The target is a DUF2913 family protein from Cronobacter dublinensis, possibly a single domain of it. Its site is a mostly helical surface with a nonpolar center, edged by loops and charged side chains. The binder is a 72-residue minibinder. The structures and binding effects described here all come from computation, and none has been measured.

Target sequence: MKYNTAANNPRYSEQVITDVAHLAWCALIALRLAQHEGLITSPLMVHTFLMRWLAVTQKQRRFPRSVAPDLEKFLRPGRQKGAAASLYQHLENLWHACSASLSYPSDLFRLTQAIQRLKAQNWLNTCAADPEWNIPALTAEYAGSSALLVKKSDLVRCFSEDGRLMGPVTFLARGNIIECINVMQAQGISTEAVEYSDGVNLLILLPAGEYRPSLV

Starting binder: SEAAAQQRRAVARARIAIQKHRLLDDPNPEARSLRRRLSALNAEIDGTDDLDDIERRLNQLVREQEEYAARQ

At the start, the binder's first helix lies across target Ile17, Val20, Leu94 and Cys98, while its third helix reaches the target's N-terminal segment. Each candidate mutates the binder and is compared with the running best, initially the starting design.

The first candidate combines Arg15→Ala and Leu24→Trp. Arg15 only grazes the target, while Leu24 rests on target His90 and hydrogen-bonds through its backbone to target Lys73. The variant seems, by prediction, to bind more strongly and becomes the running best. The binder shifts, Ala15 meets target Tyr12, and Trp24 packs against target Lys73, Phe74, Pro77, Ala85, Leu87 and His90, also hydrogen-bonding to His90. The broad indole plausibly fills space that leucine leaves empty, though this candidate cannot separate the two mutations.

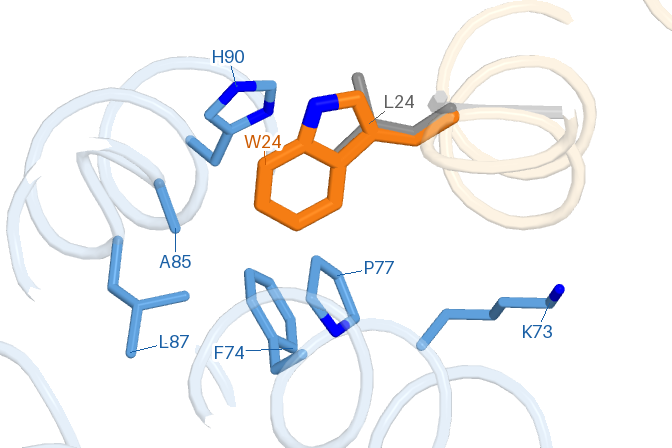
Leu24→Trp near target Lys73, Phe74, Pro77, Ala85, Leu87 and His90, with the old side chain gray, the new one orange and target residues blue. In every panel, a dashed line is a polar contact in that particular model; some don't hold up in repeat predictions, and the text doesn't count them.

Asn59→Glu replaces a third-helix residue that touches target Ala6 and Arg11 and hydrogen-bonds to the Arg11 backbone. The predicted call is worse. Glu59 finds no stable partner, the binder moves, and its Val11 and Ala15 leave target Tyr12. The short amide may be what anchors this loop.

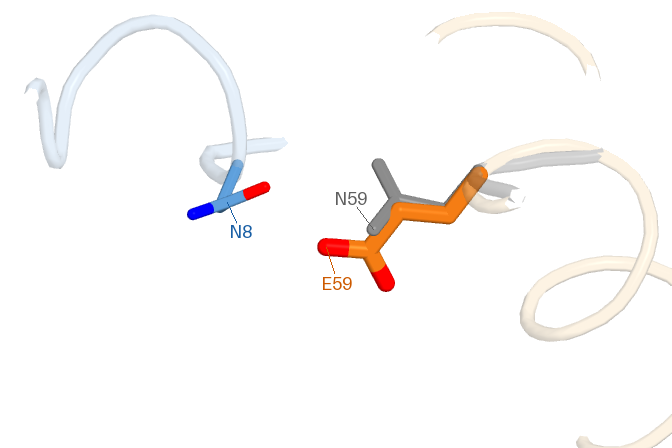
Asn59→Glu near target Asn8, with the old binder overlaid on the new pose.

Next come Ile18→Phe and Asn59→Met. Ile18 sits against target Ile17, Val20 and Cys98, and Asn59 holds the Arg11 backbone. Predicted recognition of the target is far poorer. No reliable binding arrangement emerges, so there are no new contacts to read. Phenylalanine may overfill the nonpolar center, but methionine also removes the amide.

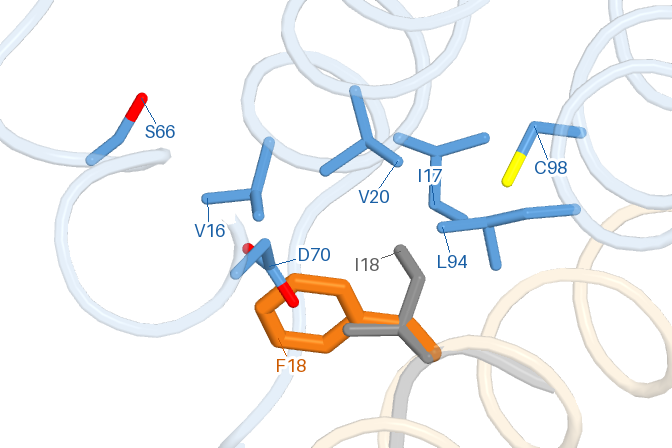
Ile18→Phe, overlaid on the earlier pose, near target Ile17, Val20, Leu94 and Cys98.

Trp24→Leu takes out the ring lying between target Phe74, Pro77, Leu87 and His90. The modelled interaction is weakened. Leu24 keeps only its original contacts with target Lys73 and His90. Because Ala15 stays, this reversal shows that tryptophan makes its own contribution, probably by burying more surface.

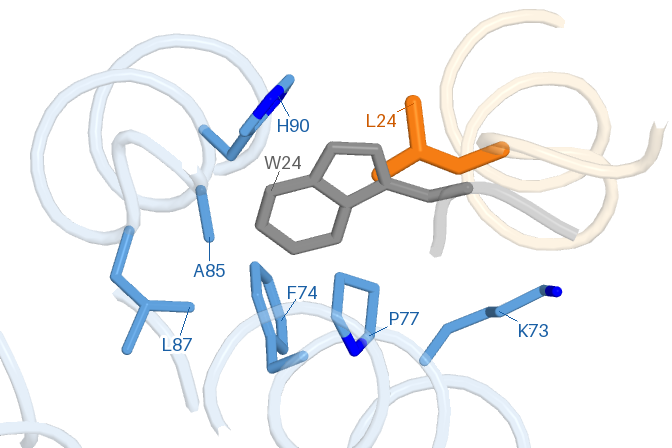
Trp24→Leu near target Lys73, Phe74, Pro77, Ala85, Leu87 and His90.

Asn59→Asp puts a charge of nearly the same shape where the amide bonds to the target's Arg11 backbone. The variant's predicted engagement likely fades. Asp59 forms a salt bridge with Arg11, but the backbone bond goes, and binder Val11 loses target Tyr12 and Glu14. An exposed ion pair apparently cannot replace asparagine, which can donate a hydrogen bond where aspartate cannot.

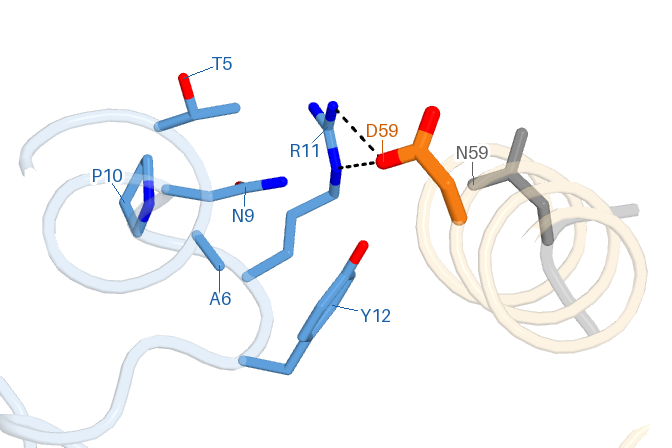
Asn59→Asp near target Ala6, Asn9, Pro10, Arg11 and Tyr12.

Asp25→Tyr is paired with Asn59→Trp. Asp25, in the loop after the first helix, forms salt bridges with target Lys73 and Arg76 and touches Pro77, while Asn59 lies against target Ala6 and Arg11. The pair probably impairs predicted binding. Tyr25 packs on target Pro77, Lys81 and Ala85, and Trp59 on target Pro10 and Tyr12. The added packing seems not to repay the lost salt bridges and hydrogen bonds, including the one from binder Trp24 to target His90.

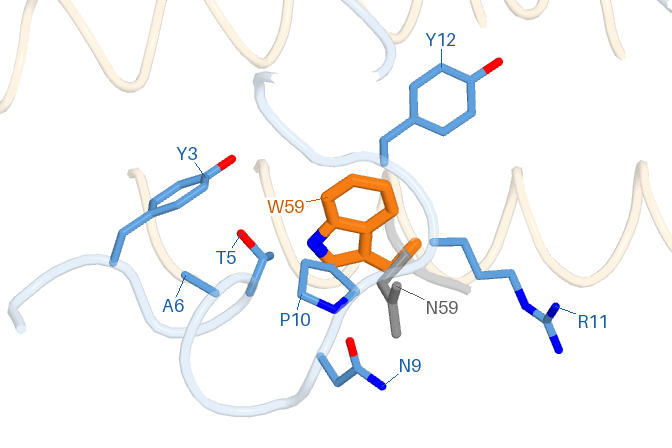
Asn59→Trp near target Ala6, Pro10, Arg11 and Tyr12.

Another candidate joins Arg22→Gln with Asn59→Phe. Arg22 touches target Pro69 and pairs with Asp70, and Asn59 supplies its bond to target Arg11. The variant is predicted to bind far less strongly than the running best. Gln22 offers Asp70 only a neutral hydrogen bond, Phe59 touches only target Ala6, and the binder shifts. Weakening two separate polar anchors may explain the size of the drop.

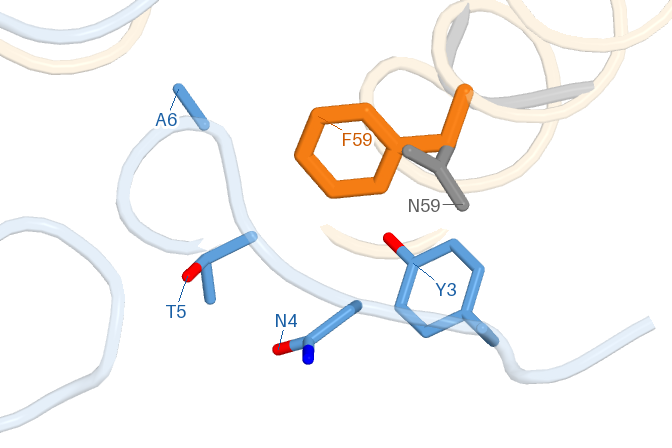
Asn59→Phe near target Tyr3, Asn4, Thr5 and Ala6, with the old binder overlaid on the new pose.

Ile18→Arg and Asn59→Ile alter the residues facing target Ile17, Val20 and Cys98 and the target's Arg11 loop, respectively. The computed call is much worse, and the model finds no dependable placement for the binder. Burying a charge among nonpolar side chains would be costly, although the change at 59 may share the blame.

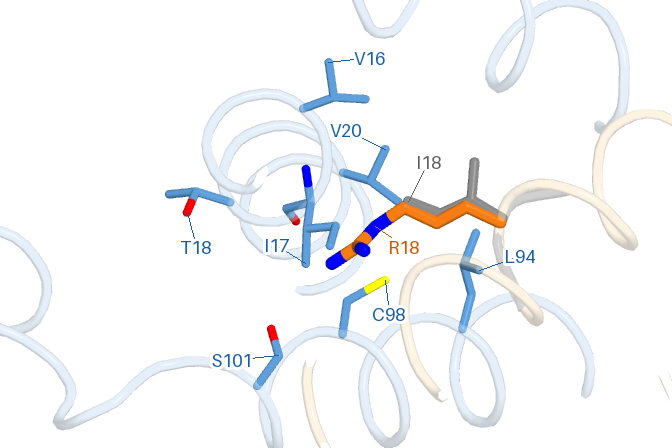
Ile18→Arg, overlaid on the earlier pose, near target Val16, Ile17, Val20 and Cys98.

Val11→Ala comes with Asp52→Glu. Val11 packs against target Tyr12 and Glu14, whereas Asp52 just brushes target Asn4. Modelled recognition is poorer. Ala11 hardly reaches the target, Glu52 has no lasting contact, and binder Asn59 loses its backbone partner. Valine's branches may help seat the target's N-terminal loop.

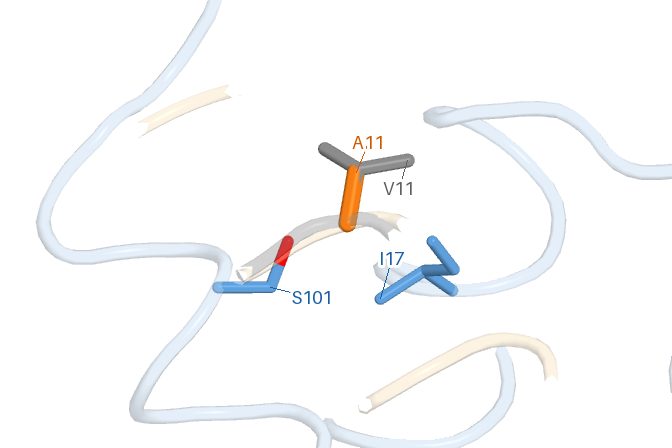
Val11→Ala near target Ile17 and Ser101, with the old binder overlaid on the new pose.

Val11→Ala appears again, with Glu66→Arg. Besides Val11's packing, this concerns the salt bridge from Glu66 to target Arg11. The predicted interaction is weakened. Arg66 only skims target Pro10, and the binder's Leu58 and Asn59 lose their holds on target Tyr12 and the Arg11 backbone, respectively. The charge reversal could contribute, but the two results together cast suspicion on Ala11.

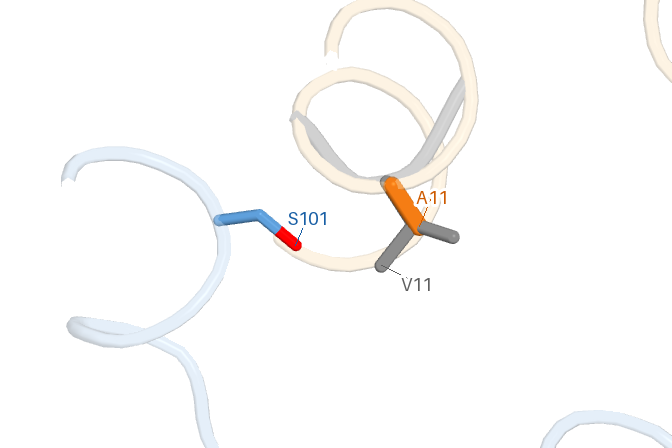
Val11→Ala near target Ser101, with the old binder overlaid on the new pose.

Asp52→Tyr and Glu55→Gln replace two third-helix acids that scarcely meet the target, the first near its Asn4 and the second near its Ala6 and Tyr12. Predicted engagement likely intensifies, and this becomes the running best. In the shifted complex, both new residues pack on and hydrogen-bond with target Asn8, Gln55 also touches target Pro10, and binder Arg8 pairs with target Asp162. Neutral polar groups seem to suit this uncharged stretch, though neither mutation is tested alone.

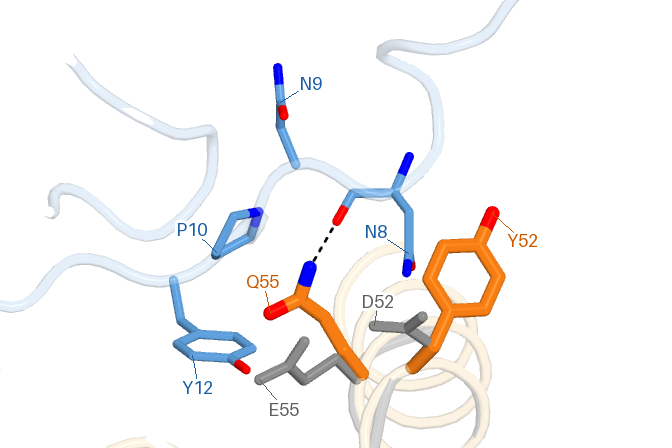
Asp52→Tyr and Glu55→Gln near target Asn8, Asn9, Pro10 and Tyr12, with the old binder overlaid on the new pose.

Arg8→Glu is combined with Ala17→Leu. Arg8 pairs with target Asp162 but also lies near target Arg164, and Ala17 lightly touches target Leu94 and Ala97. The combination probably impairs predicted binding severely. Glu8 has no steady partner, while Leu17 presses on target Asn93 and Leu94. Repulsion from Asp162, crowding between helices, or both could be responsible.

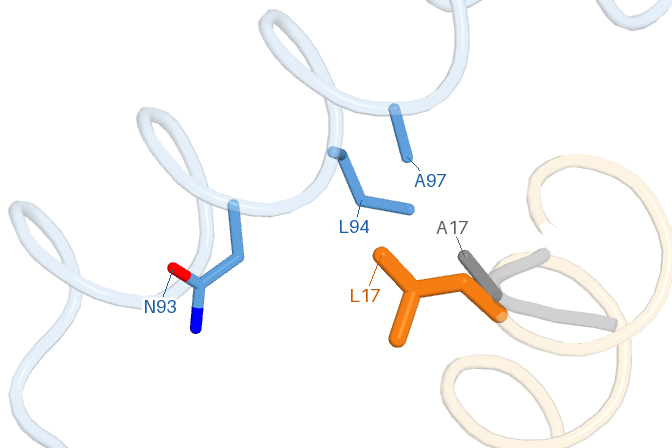
Ala17→Leu near target Asn93, Leu94 and Ala97.

Arg8→His and Arg63→Tyr remove two arginines, one paired with target Asp162 and the other resting against the like-charged target Arg11. In the model, this variant seems to bind less strongly. His8 hydrogen-bonds to target Asp162 and Arg164, Tyr63 packs on Arg11, and binder Asp25 loses its bridge to target Arg76. These contacts offer no clear explanation.

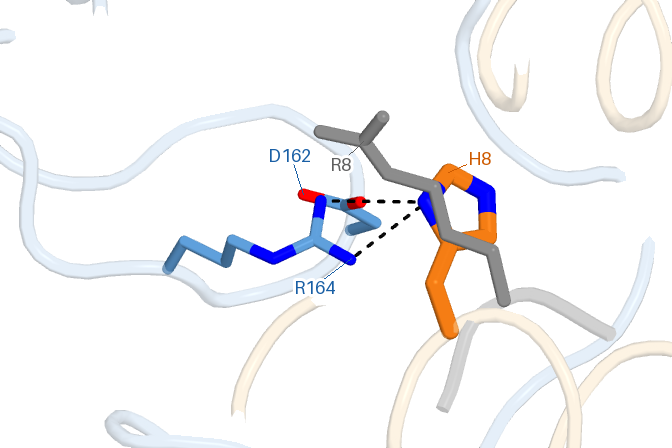
Arg8→His near target Asp162 and Arg164.

Ala10→Glu and Leu58→Tyr enlarge residues that rest on target Ser101 and Tyr12, respectively. The predicted call is far worse. Glu10 lies against target Ala100, Ser101 and Tyr104, Tyr58 spans target Arg11 and Tyr12, and binder Gln55 loses its bond to target Asn8. A carboxylate may be confined without a compensating charge, or the added bulk may disturb the loop.

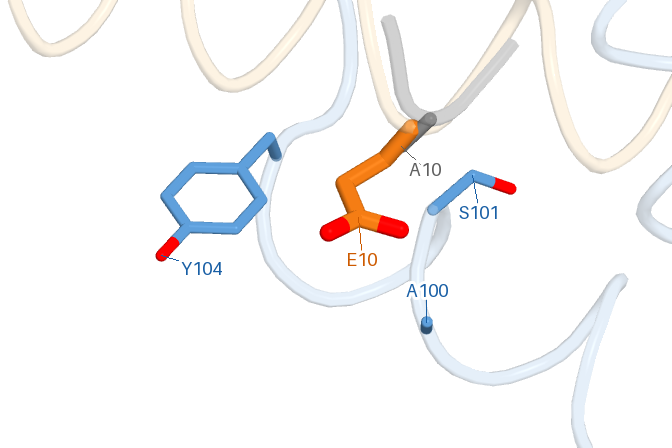
Ala10→Glu near target Ala100, Ser101 and Tyr104.

Arg8→Gln accompanies Arg56→Ser. Arg8 bridges to target Asp162, and Arg56 bonds to target Asn8 through its own backbone. Predicted recognition is intact, and the running best stays unchanged. Gln8 makes no persistent contact, while Ser56 keeps the backbone bond. The salt bridge appears dispensable, perhaps because nearby target Arg164 offsets its benefit.

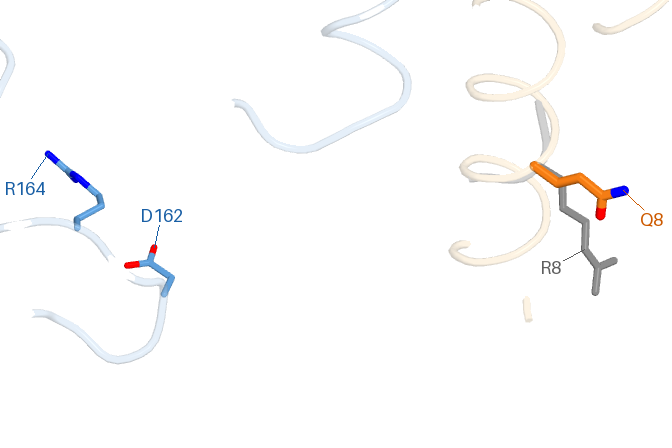
Arg8→Gln near target Asp162 and Arg164.

Ala14→Gly removes a methyl group that packs against target Ile17 and Cys98. The predicted interaction is strengthened, and the mutation is kept. Gly14 only lightly touches target Ile17, Ala97 and Cys98, while binder Ala10 gains target Ala100. Glycine usually destabilizes helices, but here it may let the two surfaces settle closer.

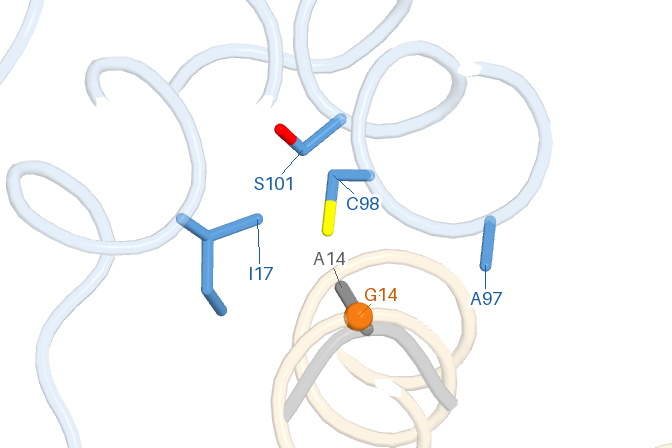
Ala14→Gly near target Ile17, Ala97, Cys98 and Ser101.

The best design overall carries Ala14→Gly, Arg15→Ala, Leu24→Trp, Asp52→Tyr and Glu55→Gln. It has a confidently modelled interface and is predicted to bind far better than the start.

Final binder: SEAAAQQRRAVARGAIAIQKHRLWDDPNPEARSLRRRLSALNAEIDGTDDLYDIQRRLNQLVREQEEYAARQ

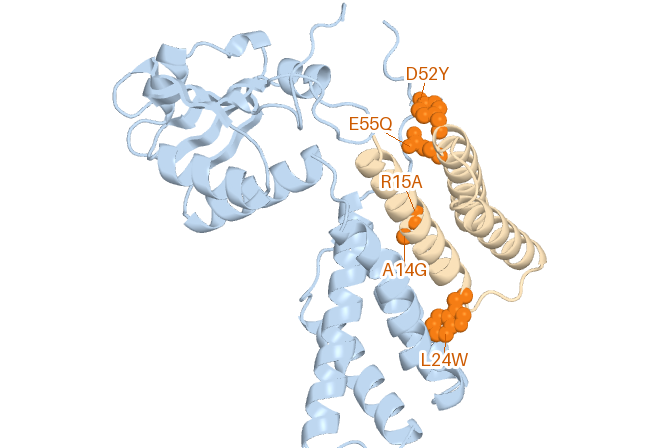
The final complex, with the target pale blue, the binder pale orange and side chains that differ from the start as orange spheres.

The predictions favor a close-fitting first helix on the binder: glycine at 14, small residues at 10, 15 and 17, and branched nonpolar ones at 11 and 18. Binder position 24 suits a tryptophan beside target Phe74 and His90. The binder also retains the unvaried His21 against target Phe74 and Leu94, along with Arg22 and Asp25 opposite target Asp70 and Lys73. On its third helix, the predictions favor Asn59 for the target's Arg11 backbone, neutral Tyr52 and Gln55 around target Asn8, and Leu58 and Glu66 left in place.

Binder positions 8 and 56 tolerate glutamine and serine together. The changes to avoid are an acid at 59 and, more tentatively because they occur only in pairs, nonpolar or aromatic residues at 59, bulk or charge at 10 and 18, enlargement at 17 or 58, an acid at 8, and trimming Val11.